The binder covers a surface made mostly of loops on a cupin domain-containing protein from a Betaproteobacteria bacterium. The site mixes charged side chains with exposed nonpolar ones, and the 63-residue minibinder meets it with three helices and their adjoining loops.

Target sequence: MSKPKPVRRLVTMDDERGTSRTVEDGPAPDVRTDPARPGFSSTLIWATDRSPARIANRLPAIGDTMAPPPGGSLCRIVALPPDRGRSFIMQKTCTLDFCIVLEGAVTLILDTEEVQLSAGDVVVQRGTRHSWSNRSDRICILAISSHDATEAAHA

Starting binder sequence: MRKLTPKVREAFDAFLEYMEYMAKNGLPFDESHGEEYSKLYNALSPEEQKVFHELVDEWLDSR

Modelled complex:
Amino acid sequence: MSKPKPVRRLVTMDDERGTSRTVEDGPAPDVRTDPARPGFSSTLIWATDRSPARIANRLPAIGDTMAPPPGGSLCRIVALPPDRGRSFIMQKTCTLDFCIVLEGAVTLILDTEEVQLSAGDVVVQRGTRHSWSNRSDRICILAISSHDATEAAHA
Amino acid sequence: MRKLTPKVREAFDAFLEYMEYMAKNGLPFDESHGEEYSKLYNALSPEEQKVFHELVDEWLDSR
Repeated sequence: MSKPKPVRRLVTMDDERGTSRTVEDGPAPDVRTDPARPGFSSTLIWATDRSPARIANRLPAIGDTMAPPPGGSLCRIVALPPDRGRSFIMQKTCTLDFCIVLEGAVTLILDTEEVQLSAGDVVVQRGTRHSWSNRSDRICILAISSHDATEAAHA
Repeated sequence: MRKLTPKVREAFDAFLEYMEYMAKNGLPFDESHGEEYSKLYNALSPEEQKVFHELVDEWLDSR
């Protein structure tokens, strides 16, 4: 099984004098894979546990989670391998998601249609039922920022 | 032709339970379902992992 490409994560913070600095710079440490989808990975970049986010003098402990904390947010980089049209399950979460295609191509599958997307395209997913399918012959890289929401669409 | 050992059966059943959970609830708040099936998968031999992947492919094709 191929290793996922590391995602460089740079974290900044003001020091105690208010001077901006880099406090972490290296491979983001929390990478999840899925045995059922060889080549799939999800790299946790950051999470917040409230809105507005709290920025303190020390780095928070970021939990190991696939969904944003209540009232918070979650940012991840997702690698989607070619799947030969074998889309994964349809999913629906009570979140507002910003999904950006960083590399490659992917098909967004909705109940009513399928949408072809390529690098540079953006999806604002407003709690809708969906799935992703990488019908190309290359890896697709998505950046996904998920924000905890109320009253997912009732359709 | 392929060997459906008890371990493969257990791992695949856990995969299906996880898929059903995600279908009803979306991406999980609770990682315990995903951790359990991954643990069972990682306990499989390489030959058993190959059978597991064949079962997953068949399941995906049948949907």

At the start, the binder's second and third helices lie against the target stretch from Arg32 to Pro38. Its first helix touches target Ala36, Phe88 and Ile89, and acidic residues near its C-terminus pair with target Arg86. Every structure and outcome here is computed, not measured.

## Mutant 1: P28L

Binder Pro28, in the loop after the first helix, only grazes target Met66. The predicted call on P28L is no difference, so the starting design remains the running best. Leucine rests against target Phe40 and Gln91, but these contacts bring no apparent net benefit.

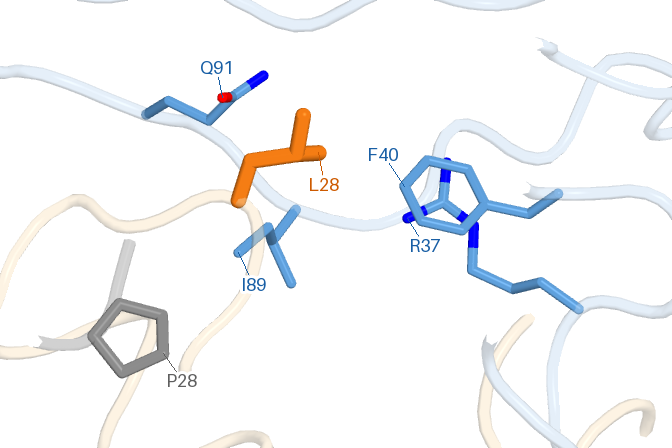
P28L near target Arg37, Phe40, Ile89 and Gln91 (blue), with the old side chain gray, the new one orange and the old binder laid onto the new pose. Each close-up shows one of several predicted models, with close polar atoms joined by dashes; the description keeps to bonds found in a majority of the models.

## Mutant 2: F52W

Binder Phe52, in the third helix, hardly reaches target Ala36. Carrying F52W, the modelled complex appears more stable than the running best, and the replacement is kept. Tryptophan lies against both target Pro35 and Ala36, probably because its larger ring spans a gap that phenylalanine leaves open. Other contacts rearrange: binder Phe15 and Leu60 reach target Phe88, for example, while binder Val56 leaves target Ala36.

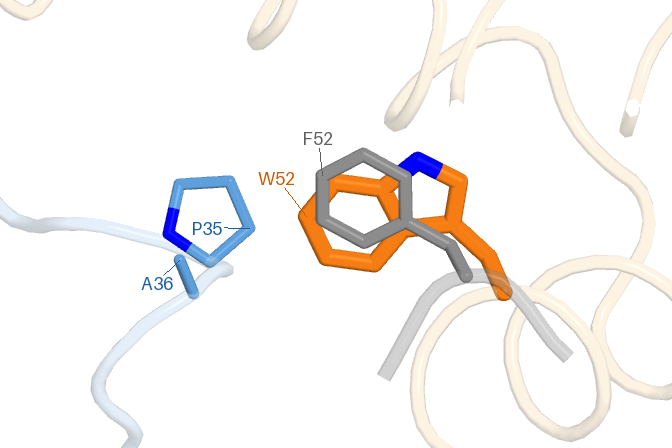
F52W beside target Pro35 and Ala36.

## Mutant 3: D57W

Binder Asp57, in the third helix, forms a salt bridge with target Arg86. The model suggests that D57W leaves affinity where it was, and aspartate stays. Tryptophan leans on the same arginine, so the added packing may roughly repay the lost charge pair.

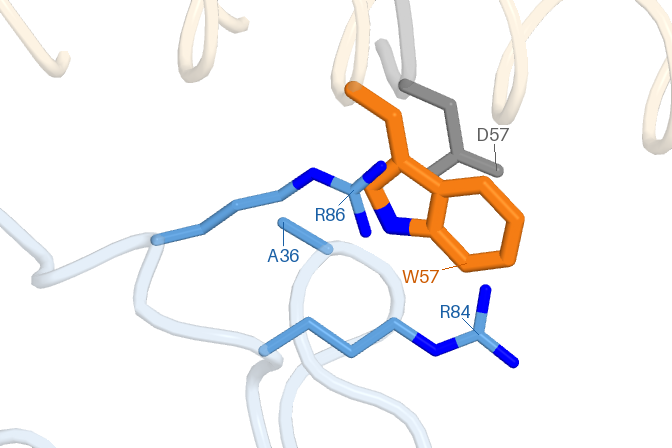
D57W with target Ala36, Arg84 and Arg86.

## Mutant 4: G34F

Binder Gly34, in the second helix, has no lasting contact with the target. Under G34F, predicted affinity moves upward, and this mutant becomes the running best. The ring covers target Asp34 and Pro35, and the pose shifts: binder Phe29 meets target Met66, while binder Phe15 and Leu60 leave target Phe88. The gain may come from burying more surface, perhaps helped by removing a flexible glycine from a helix.

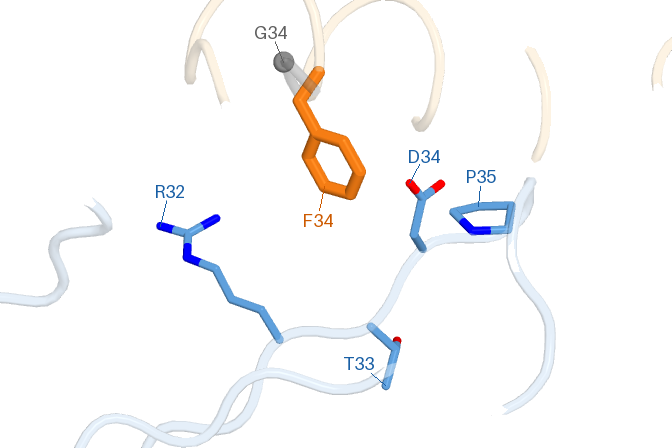
G34F beside target Arg32, Thr33, Asp34 and Pro35.

## Mutant 5: S62A

Binder Ser62 ends the third helix and makes no consistent target contact. The S62A variant is predicted to bind about as well as the running best and is not kept. Alanine does not engage the target either, which likely explains the tie.

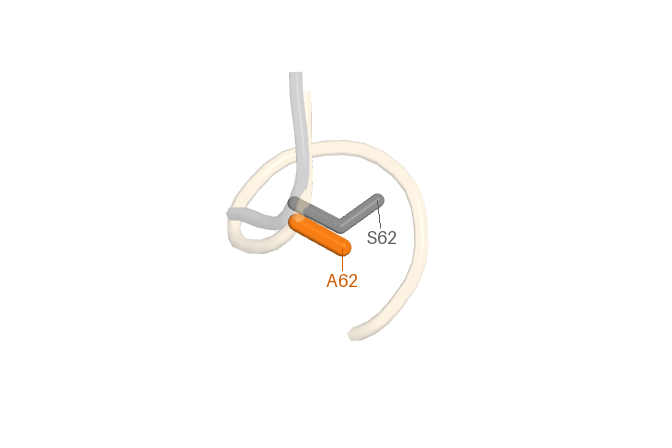
S62A, with no target residue near enough to draw.

## Mutant 6: F34E

Binder Phe34 rests on target Asp34 and Pro35. For F34E, the computed call is far worse, and phenylalanine stays. Glutamate gives up the ring's packing and puts a negative charge near target Asp34. Lost burial and repulsion probably both contribute.

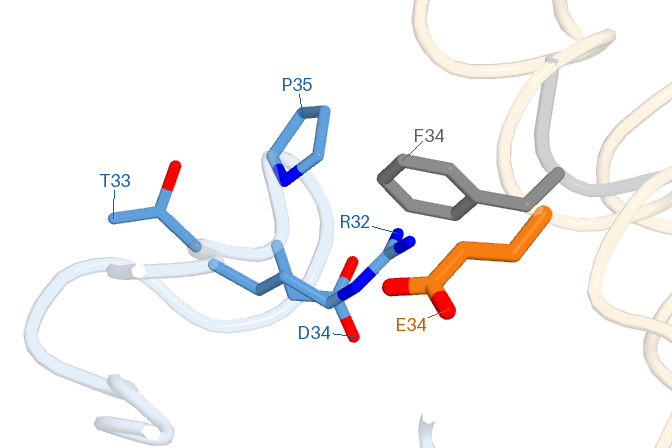
F34E beside target Arg32, Thr33, Asp34 and Pro35.

## Mutant 7: F29R

Binder Phe29, a loop residue, lies against target Arg32 and Met66. Carrying F29R, the modelled complex appears as stable as the running best, which is retained. Arginine finds different target partners, hydrogen-bonding to the Pro68 backbone, touching Pro70 and forming a salt bridge with Asp148. One set of contacts seems to be traded for another of similar worth.

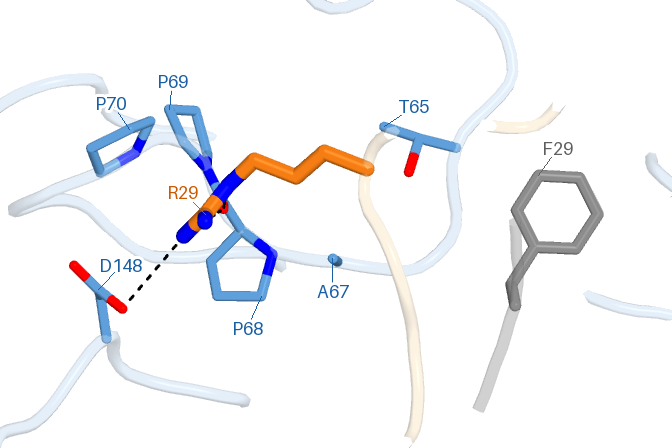
F29R near target Pro68, Pro70 and Asp148, with the old binder laid onto the new pose.

## Mutant 8: L27P

Binder Leu27, in the same loop, brushes target Ile89 and Gln91. The model suggests that L27P leaves affinity lower than before, so leucine stays. The new proline touches target Thr93, while neighbouring binder Pro28 loses that contact. Two consecutive prolines may restrict the loop to a less suitable shape.

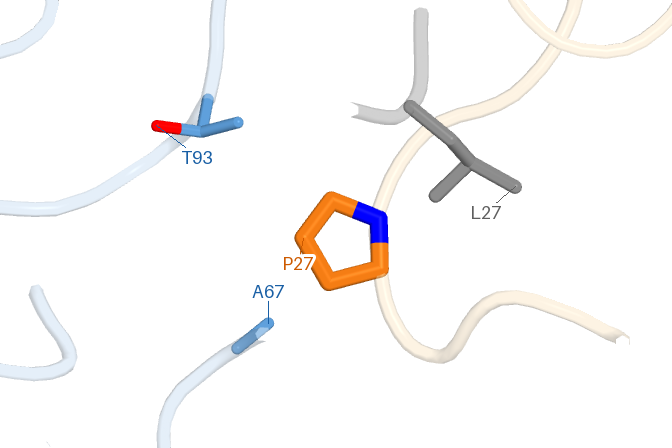
L27P near target Ala67 and Thr93, with the old binder laid onto the new pose.

## Mutant 9: E31M

Binder Glu31, in the second helix, forms a salt bridge with target Arg32. Under E31M, computed affinity moves downward, and the replacement is dropped. Methionine contacts target Arg32, Asp64 and Met66, and its backbone hydrogen-bonds to that of Asp64. These additions apparently fail to make up for the lost charge pair.

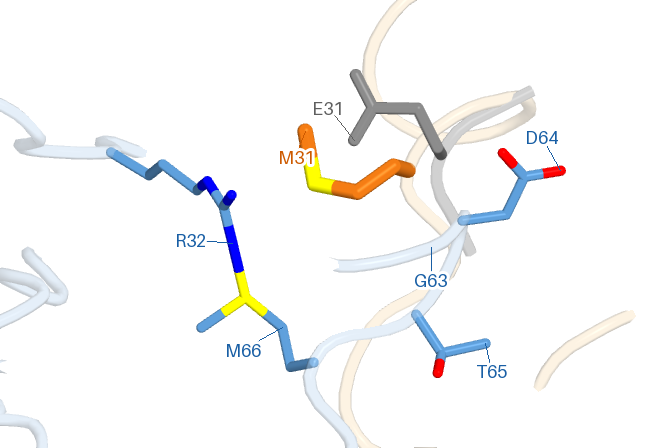
E31M among target Arg32, Asp64 and Met66.

## Mutant 10: E35K

Binder Glu35, in the second helix, has no persistent target partner in the running best. The E35K variant is expected to bind about as well as that design, so it is not adopted here. Lysine also finds no partner, which may be why reversing the charge matters little.

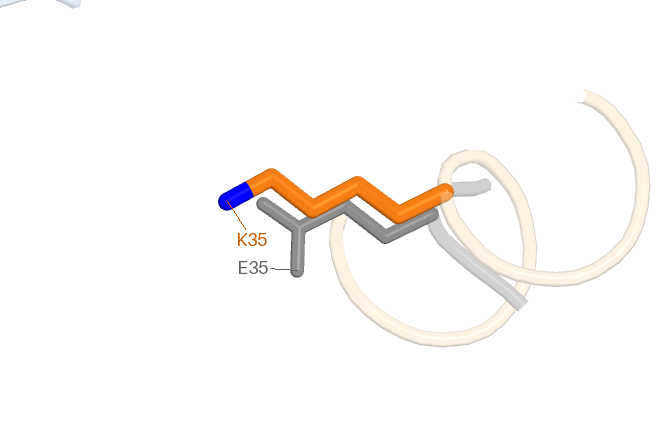
E35K, with no target residue near enough to draw.

## Mutant 11: E31D

This replacement shortens binder Glu31, the partner of target Arg32, by one carbon. The predicted call on E31D is no difference, and glutamate stays. Aspartate preserves the salt bridge. Taken with E31M, this suggests that negative charge matters more here than side-chain length.

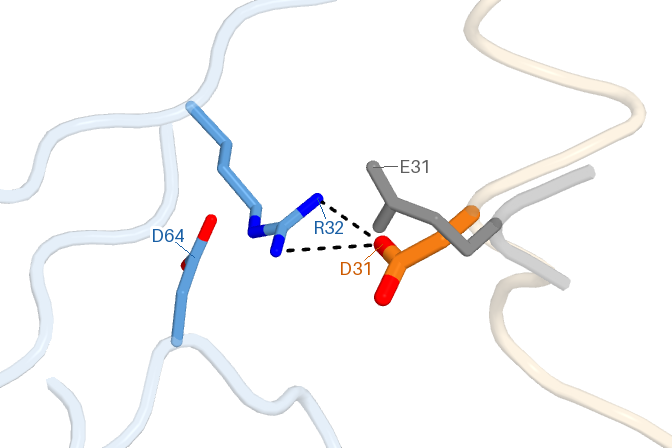
E31D with target Arg32 and Asp64.

## Mutant 12: S38T

Binder Ser38, in the second helix, makes only glancing contact with target Pro35. Carrying S38T, the modelled complex appears more stable than the running best, and the replacement is carried forward. Threonine settles against that proline, its extra methyl group probably filling a small space beside the nonpolar ring.

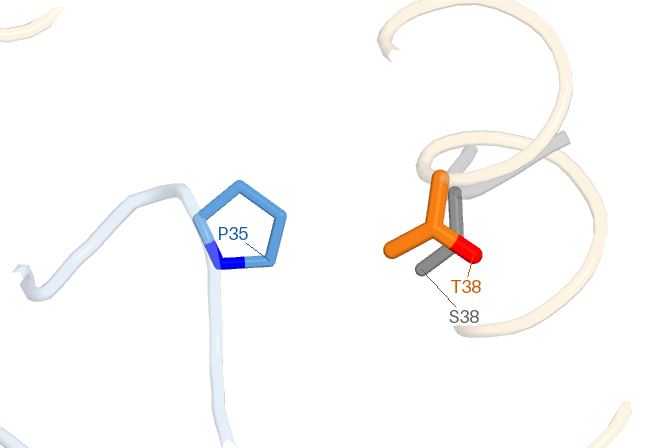
S38T beside target Pro35.

## Mutant 13: L27P

With Thr38 now in the binder, its Leu27 still only skims target Ile89 and Gln91. The model suggests that L27P again leaves affinity lower than before, and it is discarded. Proline reaches target Thr93, this time with no contacts lost elsewhere. The contacts do not explain the drop, though a constrained loop remains plausible.

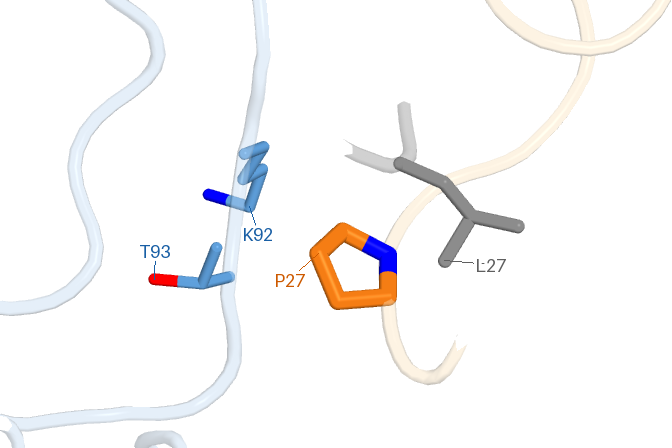
L27P near target Lys92 and Thr93.

## Mutant 14: E35K and D61N

Binder Glu35 has no regular target contact, while binder Asp61, in the third helix, forms a salt bridge with target Arg86. Under E35K and D61N together, predicted affinity moves upward, and both are kept. Lys35 remains unpartnered, Asn61 hydrogen-bonds to target Arg86, and binder Asp57 gains a salt bridge with target Arg84.

The rearrangement around the arginines may account for the gain. However, E35K was neutral in a different background and D61N is not tested alone, so neither can take sole credit.

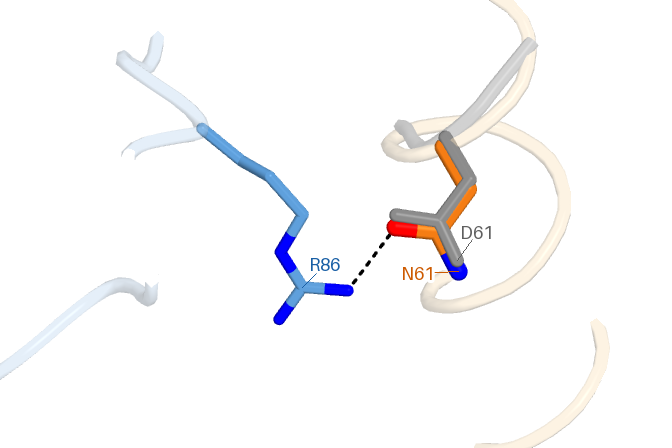
D61N beside target Arg86.

## Mutant 15: P28L

Binder Pro28 now sits against target Gln91 and Thr93. The P28L variant is predicted to bind far less avidly than the running best, so proline stays. Leucine retains only the Gln91 contact. The same replacement was neutral in the starting design, where proline scarcely met the target. Its cost therefore seems to depend on whether the loop is already seated against the target.

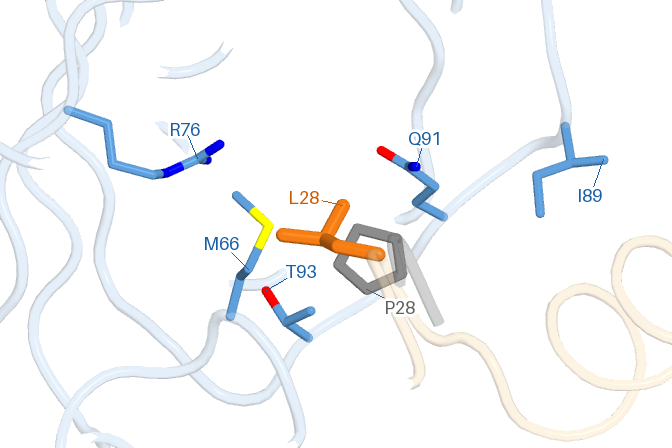
P28L among target Met66, Arg76, Ile89, Gln91 and Thr93.

## Mutant 16: Y37W

Binder Tyr37, in the second helix, hydrogen-bonds to target Asp34 and to the backbone of target Ala36. For Y37W, the computed call is worse, and tyrosine stays. Tryptophan loses both bonds and lies on target Pro35 and Ala36, while binder Trp52 loses contact with Pro35. The tyrosine hydroxyl probably matters, and the two tryptophans may compete for the same surface.

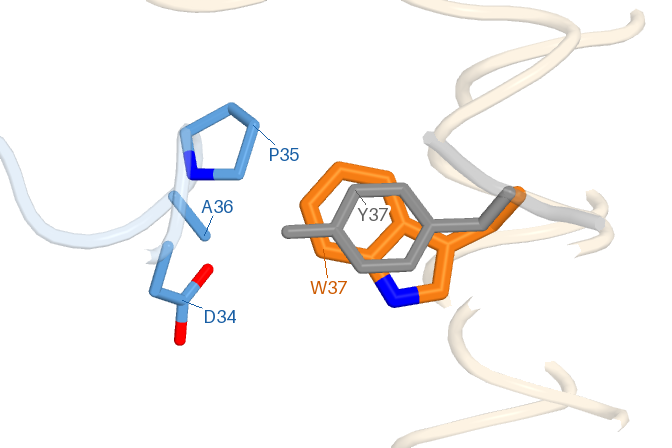
Y37W beside target Asp34, Pro35 and Ala36.

## The final design

The overall best is mutant 14, which carries G34F, E35K, S38T, F52W and D61N. It is predicted to bind far better than the starting design, and its interface is modelled with confidence.

Final binder sequence: MRKLTPKVREAFDAFLEYMEYMAKNGLPFDESHFKEYTKLYNALSPEEQKVWHELVDEWLNSR

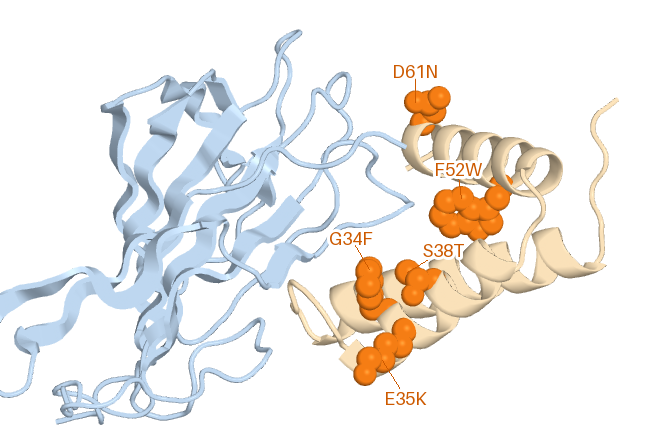
The whole final complex, with the target pale blue, the binder pale orange and the side chains that differ from the start as orange spheres.

## What this target wants

The predictions favor close packing around target Asp34, Pro35 and Ala36. On the binder, that means phenylalanine at 34, threonine at 38 and tryptophan at 52, with a hydrogen-bonding tyrosine at 37. Binder Phe15 and Tyr41 also cover this patch, and binder Met19 and Met22 cover the one at target Phe88 and Ile89, although these positions are not varied.

The target's arginines are best met with acidic or polar partners. Either glutamate or aspartate at binder position 31 suits target Arg32. Binder Asp57 and Asn61 serve the patch at target Arg84 and Arg86, with Asn61 tested only alongside binder Lys35. There is some latitude, since the binder tolerates arginine at 29, tryptophan at 57 and alanine at 62.

The predictions disfavor an acid at binder position 34, methionine in place of the acid at 31, tryptophan at 37 and proline at 27. They also favor keeping binder Pro28 once it rests on target Gln91 and Thr93.